# Reading a minibinder's interface with beta-phosphoglucomutase

The surface covered here, on beta-phosphoglucomutase from Eubacteriales, combines a loop rich in glycine and proline with neighbouring helices, mixing small nonpolar patches with polar and charged groups. The binder is a helical protein of 94 residues. Nothing is measured in a laboratory: structures and outcomes alike are computed.

Target sequence: MRKAVLFDMDGVITDTERFYVDGMLDLLKRNGIHLEPTDLQEFFGSPLLHNCTVLQARYHLAKTPQECMDEVVTYRDQQIQIGGLQPMDGVLELIRELHDADVKMAVASSSTMDNIVHNMETLGIKGCFKALVSGAECEHGKPAPDVYLKAAKEISMKPEECVVIEDAYNGVIAAKTAGMYCHAYVPPQAYRQDVSLADDVITSYRDVTVEDILANH

Starting binder: MEELKKQRKEVLELYDNGELDEYAYEMLSEFSSSVGEAAVNGVKLTEEDIEFIREFLDFWADYFDPDNPADAGAVQKVKNAQNLIDWLDDKLNQ

At the outset, the binder's fourth helix lays N80, N83, L84, W87 and D90 along the target's E139–P145 stretch. On its second helix, V40 rests against target I173 and K176, and E37 against target L197. All mutations are in the binder, and each mutant is built on and compared with the incumbent, the best design so far.

## 1. V40A/A70L/L84F

Does V40A/A70L/L84F leave predicted binding better or worse? Far worse. Alanine shortens the side chain that covers target I173 and K176, phenylalanine adds bulk over target P143, and A70L alters a loop that grazes target T53. The mutant has no reliable placement, so a gap and a clash are only possible explanations.

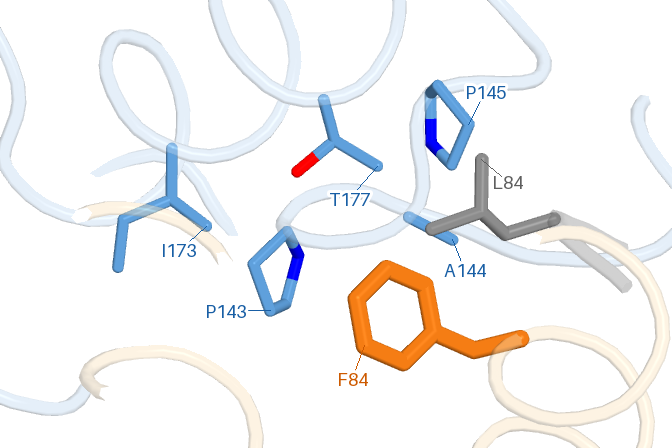
L84F near target P143, A144 and I173, with the old side chain gray, the new one orange and target residues blue. In every panel, a dashed line is a polar contact in that particular model; the text follows the consensus of the predictions, so the two can differ.

## 2. L84I/D86Q/D90R

How would you characterise the computed outcome of L84I/D86Q/D90R? Severely impaired binding. Isoleucine moves a branch closer to the backbone opposite target P143. Arginine might seem to suit target E139, but it replaces an aspartate that hydrogen-bonds to target H140, which binder D86 also brushes. No dependable complex emerges to separate these effects.

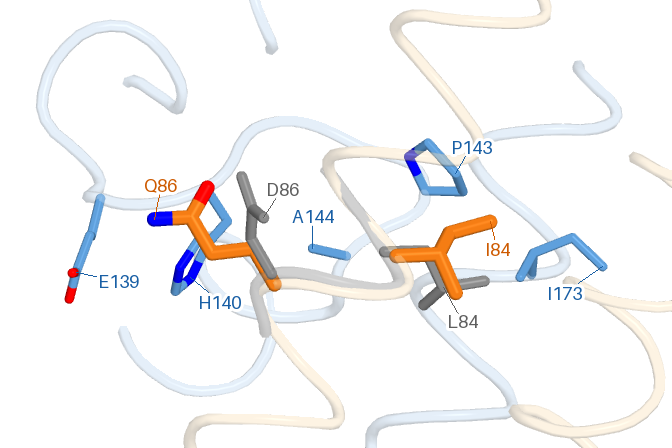
L84I and D86Q, overlaid on the earlier pose, near target E139, H140 and P143.

## 3. P69L/L84I/D90E

Would P69L/L84I/D90E be a predicted gain or loss? A heavy loss. P69L removes a rigid loop residue that skims target T53. The other mutations look conservative, yet they reshape the contacts with target P143 and H140. With the binder's position uncertain, none can be singled out.

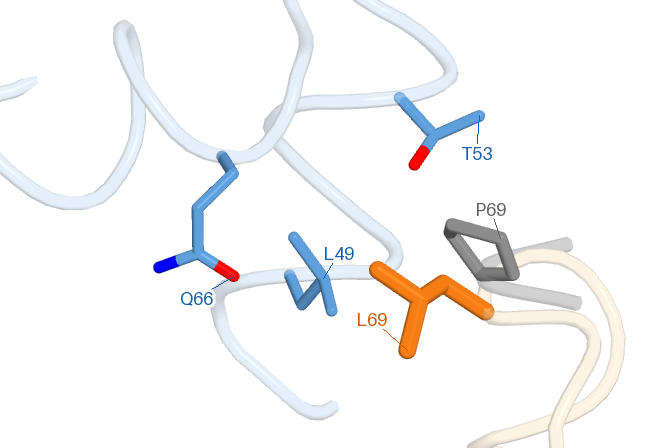
P69L, overlaid on the earlier pose, near target L49, T53 and Q66.

## 4. A39S/N83D/L84I

Should A39S/N83D/L84I be expected to bind less well than the incumbent? Yes, much less well. Serine adds a hydroxyl at the edge of target T177, and aspartate brings charge against target G141. No convincing pose results. All three mutants carrying L84I fare this way, which casts suspicion on isoleucine without isolating it.

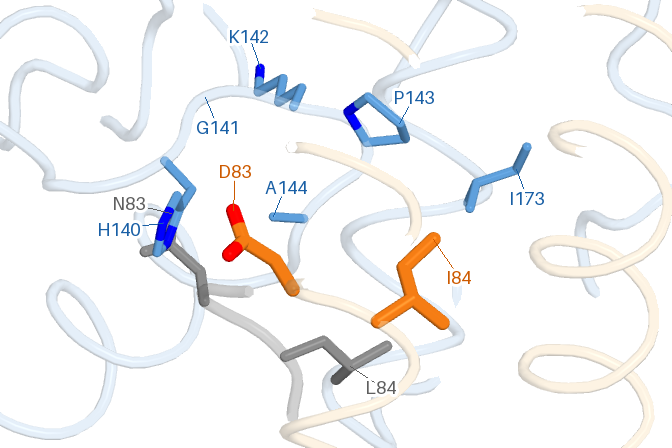
N83D and L84I beside target H140, G141, K142 and P143.

## 5. N80D

Is predicted binding better after N80D? Better, yes. Asparagine on the fourth helix lies against target P143; aspartate keeps that contact and adds a hydrogen bond to target N170. A carboxylate of nearly the same size is a good acceptor for the target's amide, which plausibly explains the gain. N80D is carried forward.

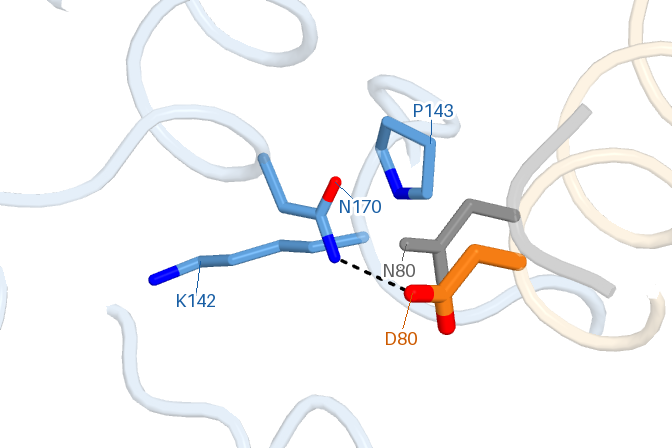
N80D with target K142, P143 and N170.

## 6. S33F/W87T/D90K

Does S33F/W87T/D90K come out better or worse in the prediction? Far worse, with no trustworthy pose. Binder W87 spreads over target H140, A144, P145, L149 and T177, an area threonine is too small to cover. Lysine also replaces the aspartate bonded to target H140, and phenylalanine enlarges a residue just reaching target Y169. Any of these could contribute.

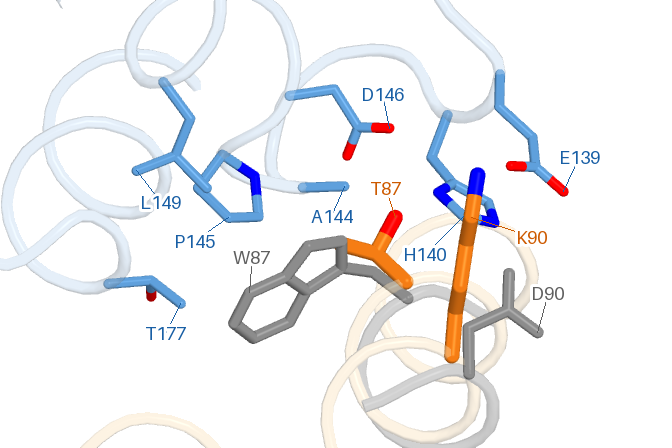
W87T and D90K, overlaid on the earlier pose, near target E139, H140, P145 and T177.

## 7. A38L/W60F/Q82K

What is the modelled outcome of A38L/W60F/Q82K? Improved binding. These positions, on the second, third and fourth helices respectively, make no lasting contact with the target before or after. The contacts therefore do not explain the gain, though altered packing within the binder is conceivable. All three mutations join the incumbent.

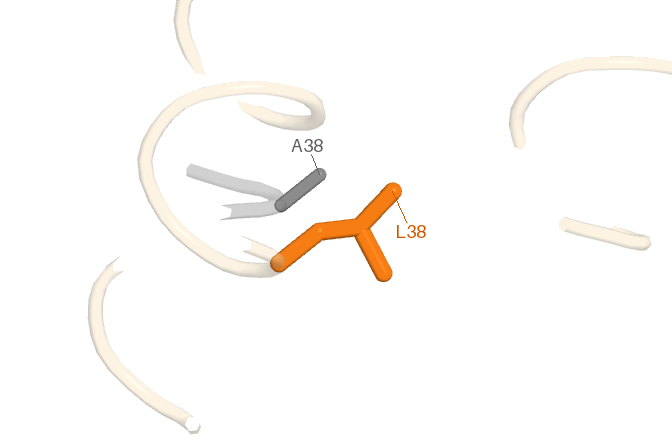
A38L, with no target residue close enough to be drawn.

## 8. Q76R/D80L/D90E

Is Q76R/D80L/D90E a gain or a loss for predicted binding? A large loss. Leucine cannot reproduce the hydrogen bond from binder D80 to target N170, and glutamate lengthens the side chain serving target H140. Binder Q76 has no regular partner. The mutant cannot be placed with confidence, so disruption of the two polar contacts remains an inference.

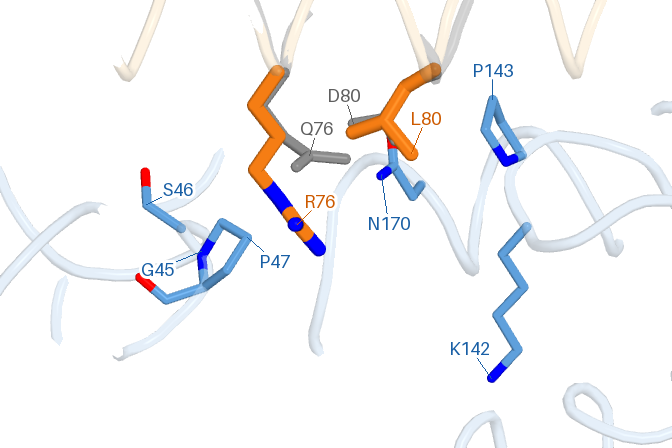
D80L and Q76R, overlaid on the earlier pose, near target P47, P143 and N170.

## 9. N83E/D86E/D90N

Would one anticipate weaker binding from N83E/D86E/D90N? Yes, far weaker binding is predicted. Binder N83 lies against target G141; E83 instead hydrogen-bonds to its backbone and joins E86 against target H140. N90 bonds to target E139, relieving a like-charge pairing, but gives up the aspartate's hold on H140. That hold may matter more than the new contacts.

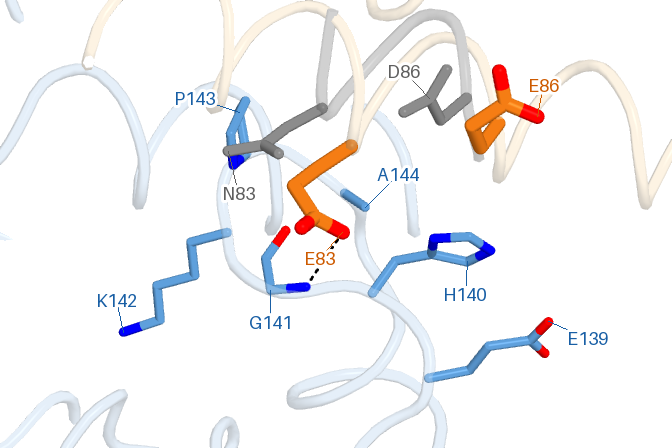
N83E and D86E near target E139, H140, G141 and K142.

## 10. E55S/D80E/W87Y

Does computed binding improve with E55S/D80E/W87Y? No, it is about unchanged. E80 keeps the hydrogen bond to target N170 but leaves target P143. Y87 still covers target H140, A144, P145 and L149, though no longer T177, and position 55 stays out of contact. Keeping an acid and an aromatic ring seems sufficient here. The incumbent stays.

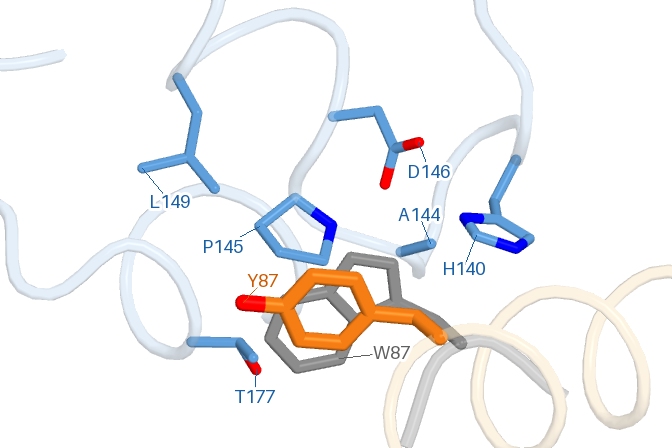
W87Y with target H140, A144, P145, L149 and T177.

## 11. K44E/D58S/G73S

Is K44E/D58S/G73S predicted to bind better or worse? Better. None of these residues, in a loop, the third helix and the fourth respectively, touches the target consistently in either form. However, binder N83 gains a hydrogen bond to the backbone of target K142. A small shift in how the fourth helix sits could be responsible, with no single mutation identifiable as the cause. All three are kept.

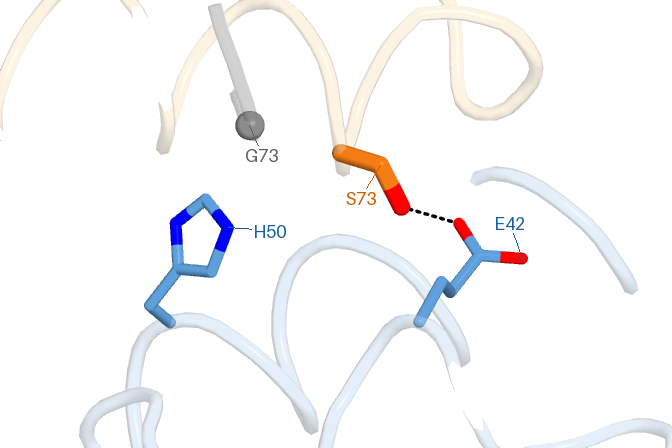
G73S near target E42 and H50.

## 12. E37D/D80R/L84V

How does E37D/D80R/L84V affect modelled binding? It is badly impaired. Arginine puts a long, positive side chain where aspartate bonds to target N170. Valine offers less reach toward target P143, and E37D shortens a marginal contact with target L197. No credible pose is found, perhaps because both residues against P143 change together.

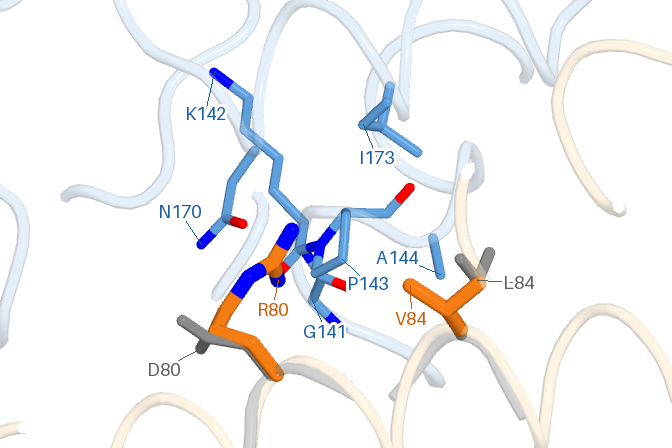
D80R and L84V, overlaid on the earlier pose, near target P143, N170 and I173.

## 13. D90H

Would D90H be a computed gain or loss? A large loss. Aspartate packs against and hydrogen-bonds to target H140, despite the like charge of target E139; histidine makes no stable contact. Binder W87 also trades target H140 for L149, and binder N83 loses its bond to target K142, while binder A72 meets target T53. This lone mutation suggests that D90 helps seat the whole helix.

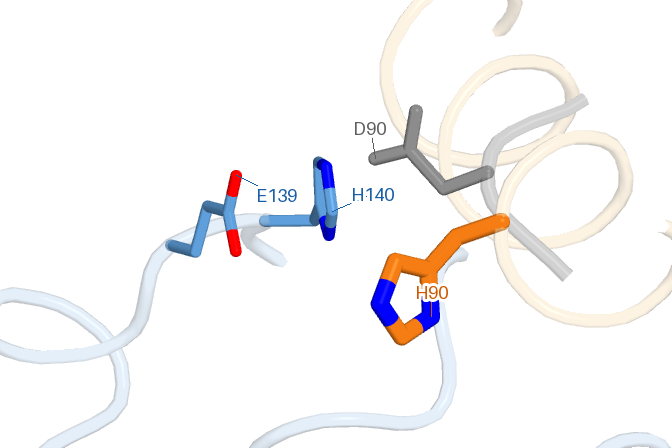
D90H beside target E139 and H140.

## 14. S33Q/D80Y/L84F

Is S33Q/D80Y/L84F expected to bind less well? Yes, far less well. Two aromatic rings replace the aspartate and leucine against target P143, removing the carboxylate that bonds to target N170. Glutamine lengthens a residue on the fringe of target Y169. Crowding is plausible, but the pose is too uncertain to show it.

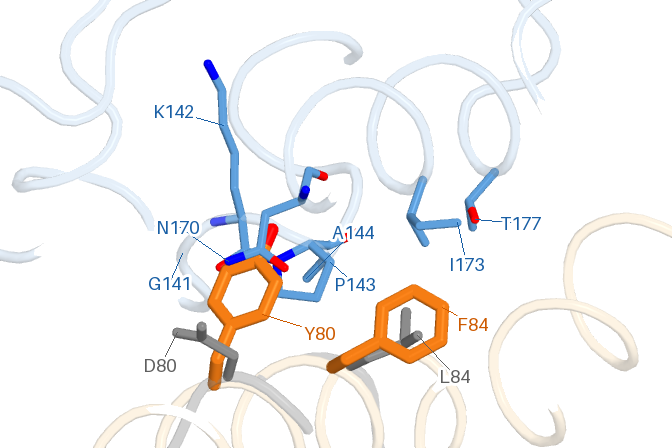
D80Y and L84F, overlaid on the earlier pose, near target P143, N170 and I173.

## 15. S32V

Is binding predicted to be better after S32V? Not better; about the same. Serine and valine on the second helix both only graze target Y169, so the added nonpolar surface apparently finds little to cover. Binder D80 loses its packing on target P143 without evident cost. The mutation is not kept.

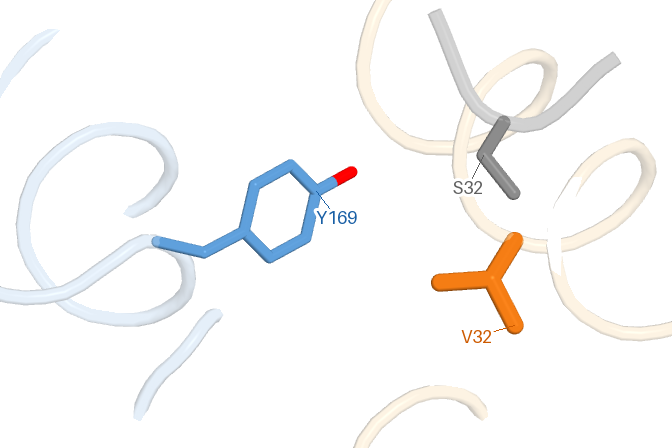
S32V beside target Y169.

## 16. A39L/S73A/D86K

Does A39L/S73A/D86K make computed binding better or worse? Much worse. Binder A39 sits against target T177, whereas the larger leucine hardly reaches it. A73 finds new contacts with target P47 and H50, and K86, like the aspartate, only brushes target H140. Binder N83 loses its bond to target K142, suggesting that the binder shifts unfavorably.

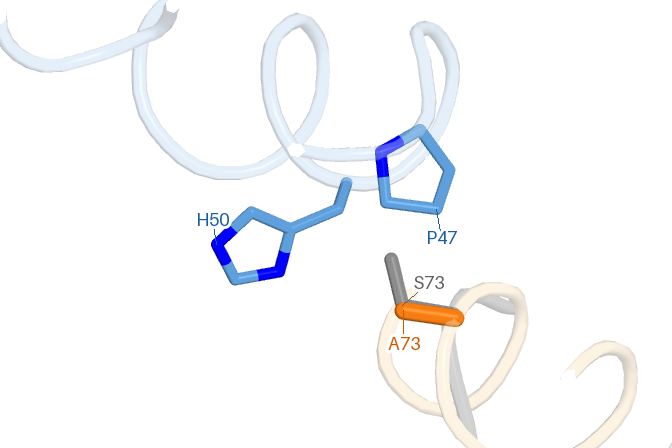
S73A near target P47 and H50, with the old binder overlaid on the new pose.

## 17. E37D/A39L/W87Y

What outcome is predicted for E37D/A39L/W87Y? Strongly impaired binding. L39 again loosens the contact with target T177, and Y87 loses it while keeping target H140, A144 and P145. Position 37 still skims target L197, which binder V40 now meets, and the bond from binder N83 to target K142 disappears. Since mutant 10 tolerates tyrosine, A39L is a suspect, although the backgrounds differ.

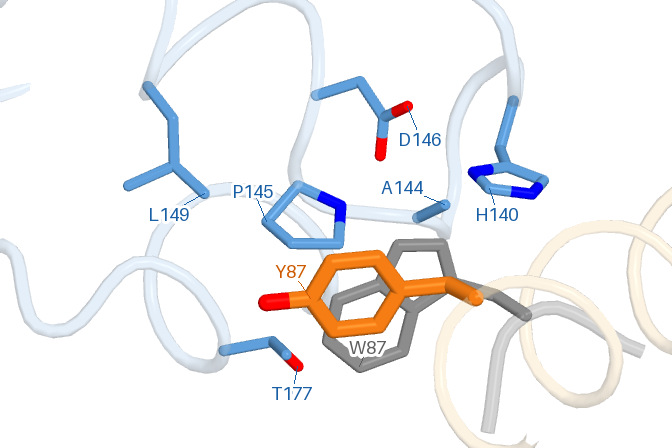
W87Y near target H140, A144, P145 and T177.

## 18. S33L/K79M/D90R

Is S33L/K79M/D90R a gain or a loss in the model? A large loss. R90 forms salt bridges with target E139 and D146 and keeps the hydrogen bond to target H140. Position 33 still grazes target Y169, and 79 remains out of contact. Binder E37 and D86 settle against target L197 and H140 respectively, but binder W87 leaves H140 and N83 loses its bond to target K142. The salt bridges may come at the expense of the helix's fit.

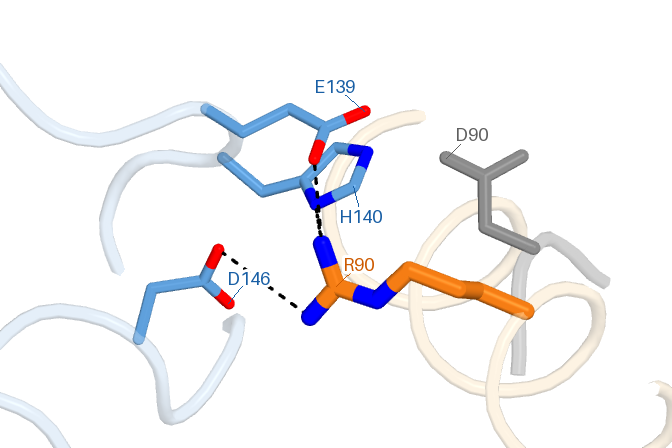
D90R with target E139, H140 and D146.

## What the predictions favor

The best design is mutant 11, carrying A38L/K44E/D58S/W60F/G73S/N80D/Q82K. Its predicted binding is far better than that of the start, and its modelled interface is confident.

Final binder: MEELKKQRKEVLELYDNGELDEYAYEMLSEFSSSVGELAVNGVELTEEDIEFIREFLSFFADYFDPDNPADASAVQKVKDAKNLIDWLDDKLNQ

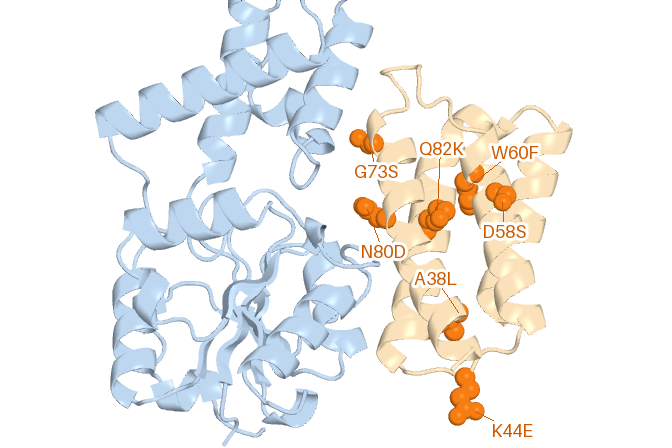
The final complex, with the target pale blue, the binder pale orange and side chains that differ from the start as orange spheres.

The predictions favor a fourth helix fitted closely to the target's E139–P145 stretch. Two binder aspartates have support from single mutations: D80, which bonds to target N170, and D90, which bonds to target H140. Glutamate at 80 passes in one combination, whereas mutants with leucine, arginine or tyrosine there fare badly. So does every mutant replacing D90, even when it resolves the charge mismatch with target E139.

Between them, the favored binder has N83 bonding to the backbone of target K142, L84 against target P143, and a broad aromatic at 87, with tryptophan spanning target H140, A144, P145 and T177. On the second helix, small A39 meets target T177 and nonpolar V40 covers target I173 and K176. These preferences rest on combined mutations and are less certain.

The predictions argue against enlarging 39, shrinking 87 to a small polar residue, or putting β-branched or aromatic residues at 84. Mutations outside the interface can help, but new contacts are poor bargains when they disturb the binder's hold on target H140 and the K142 backbone.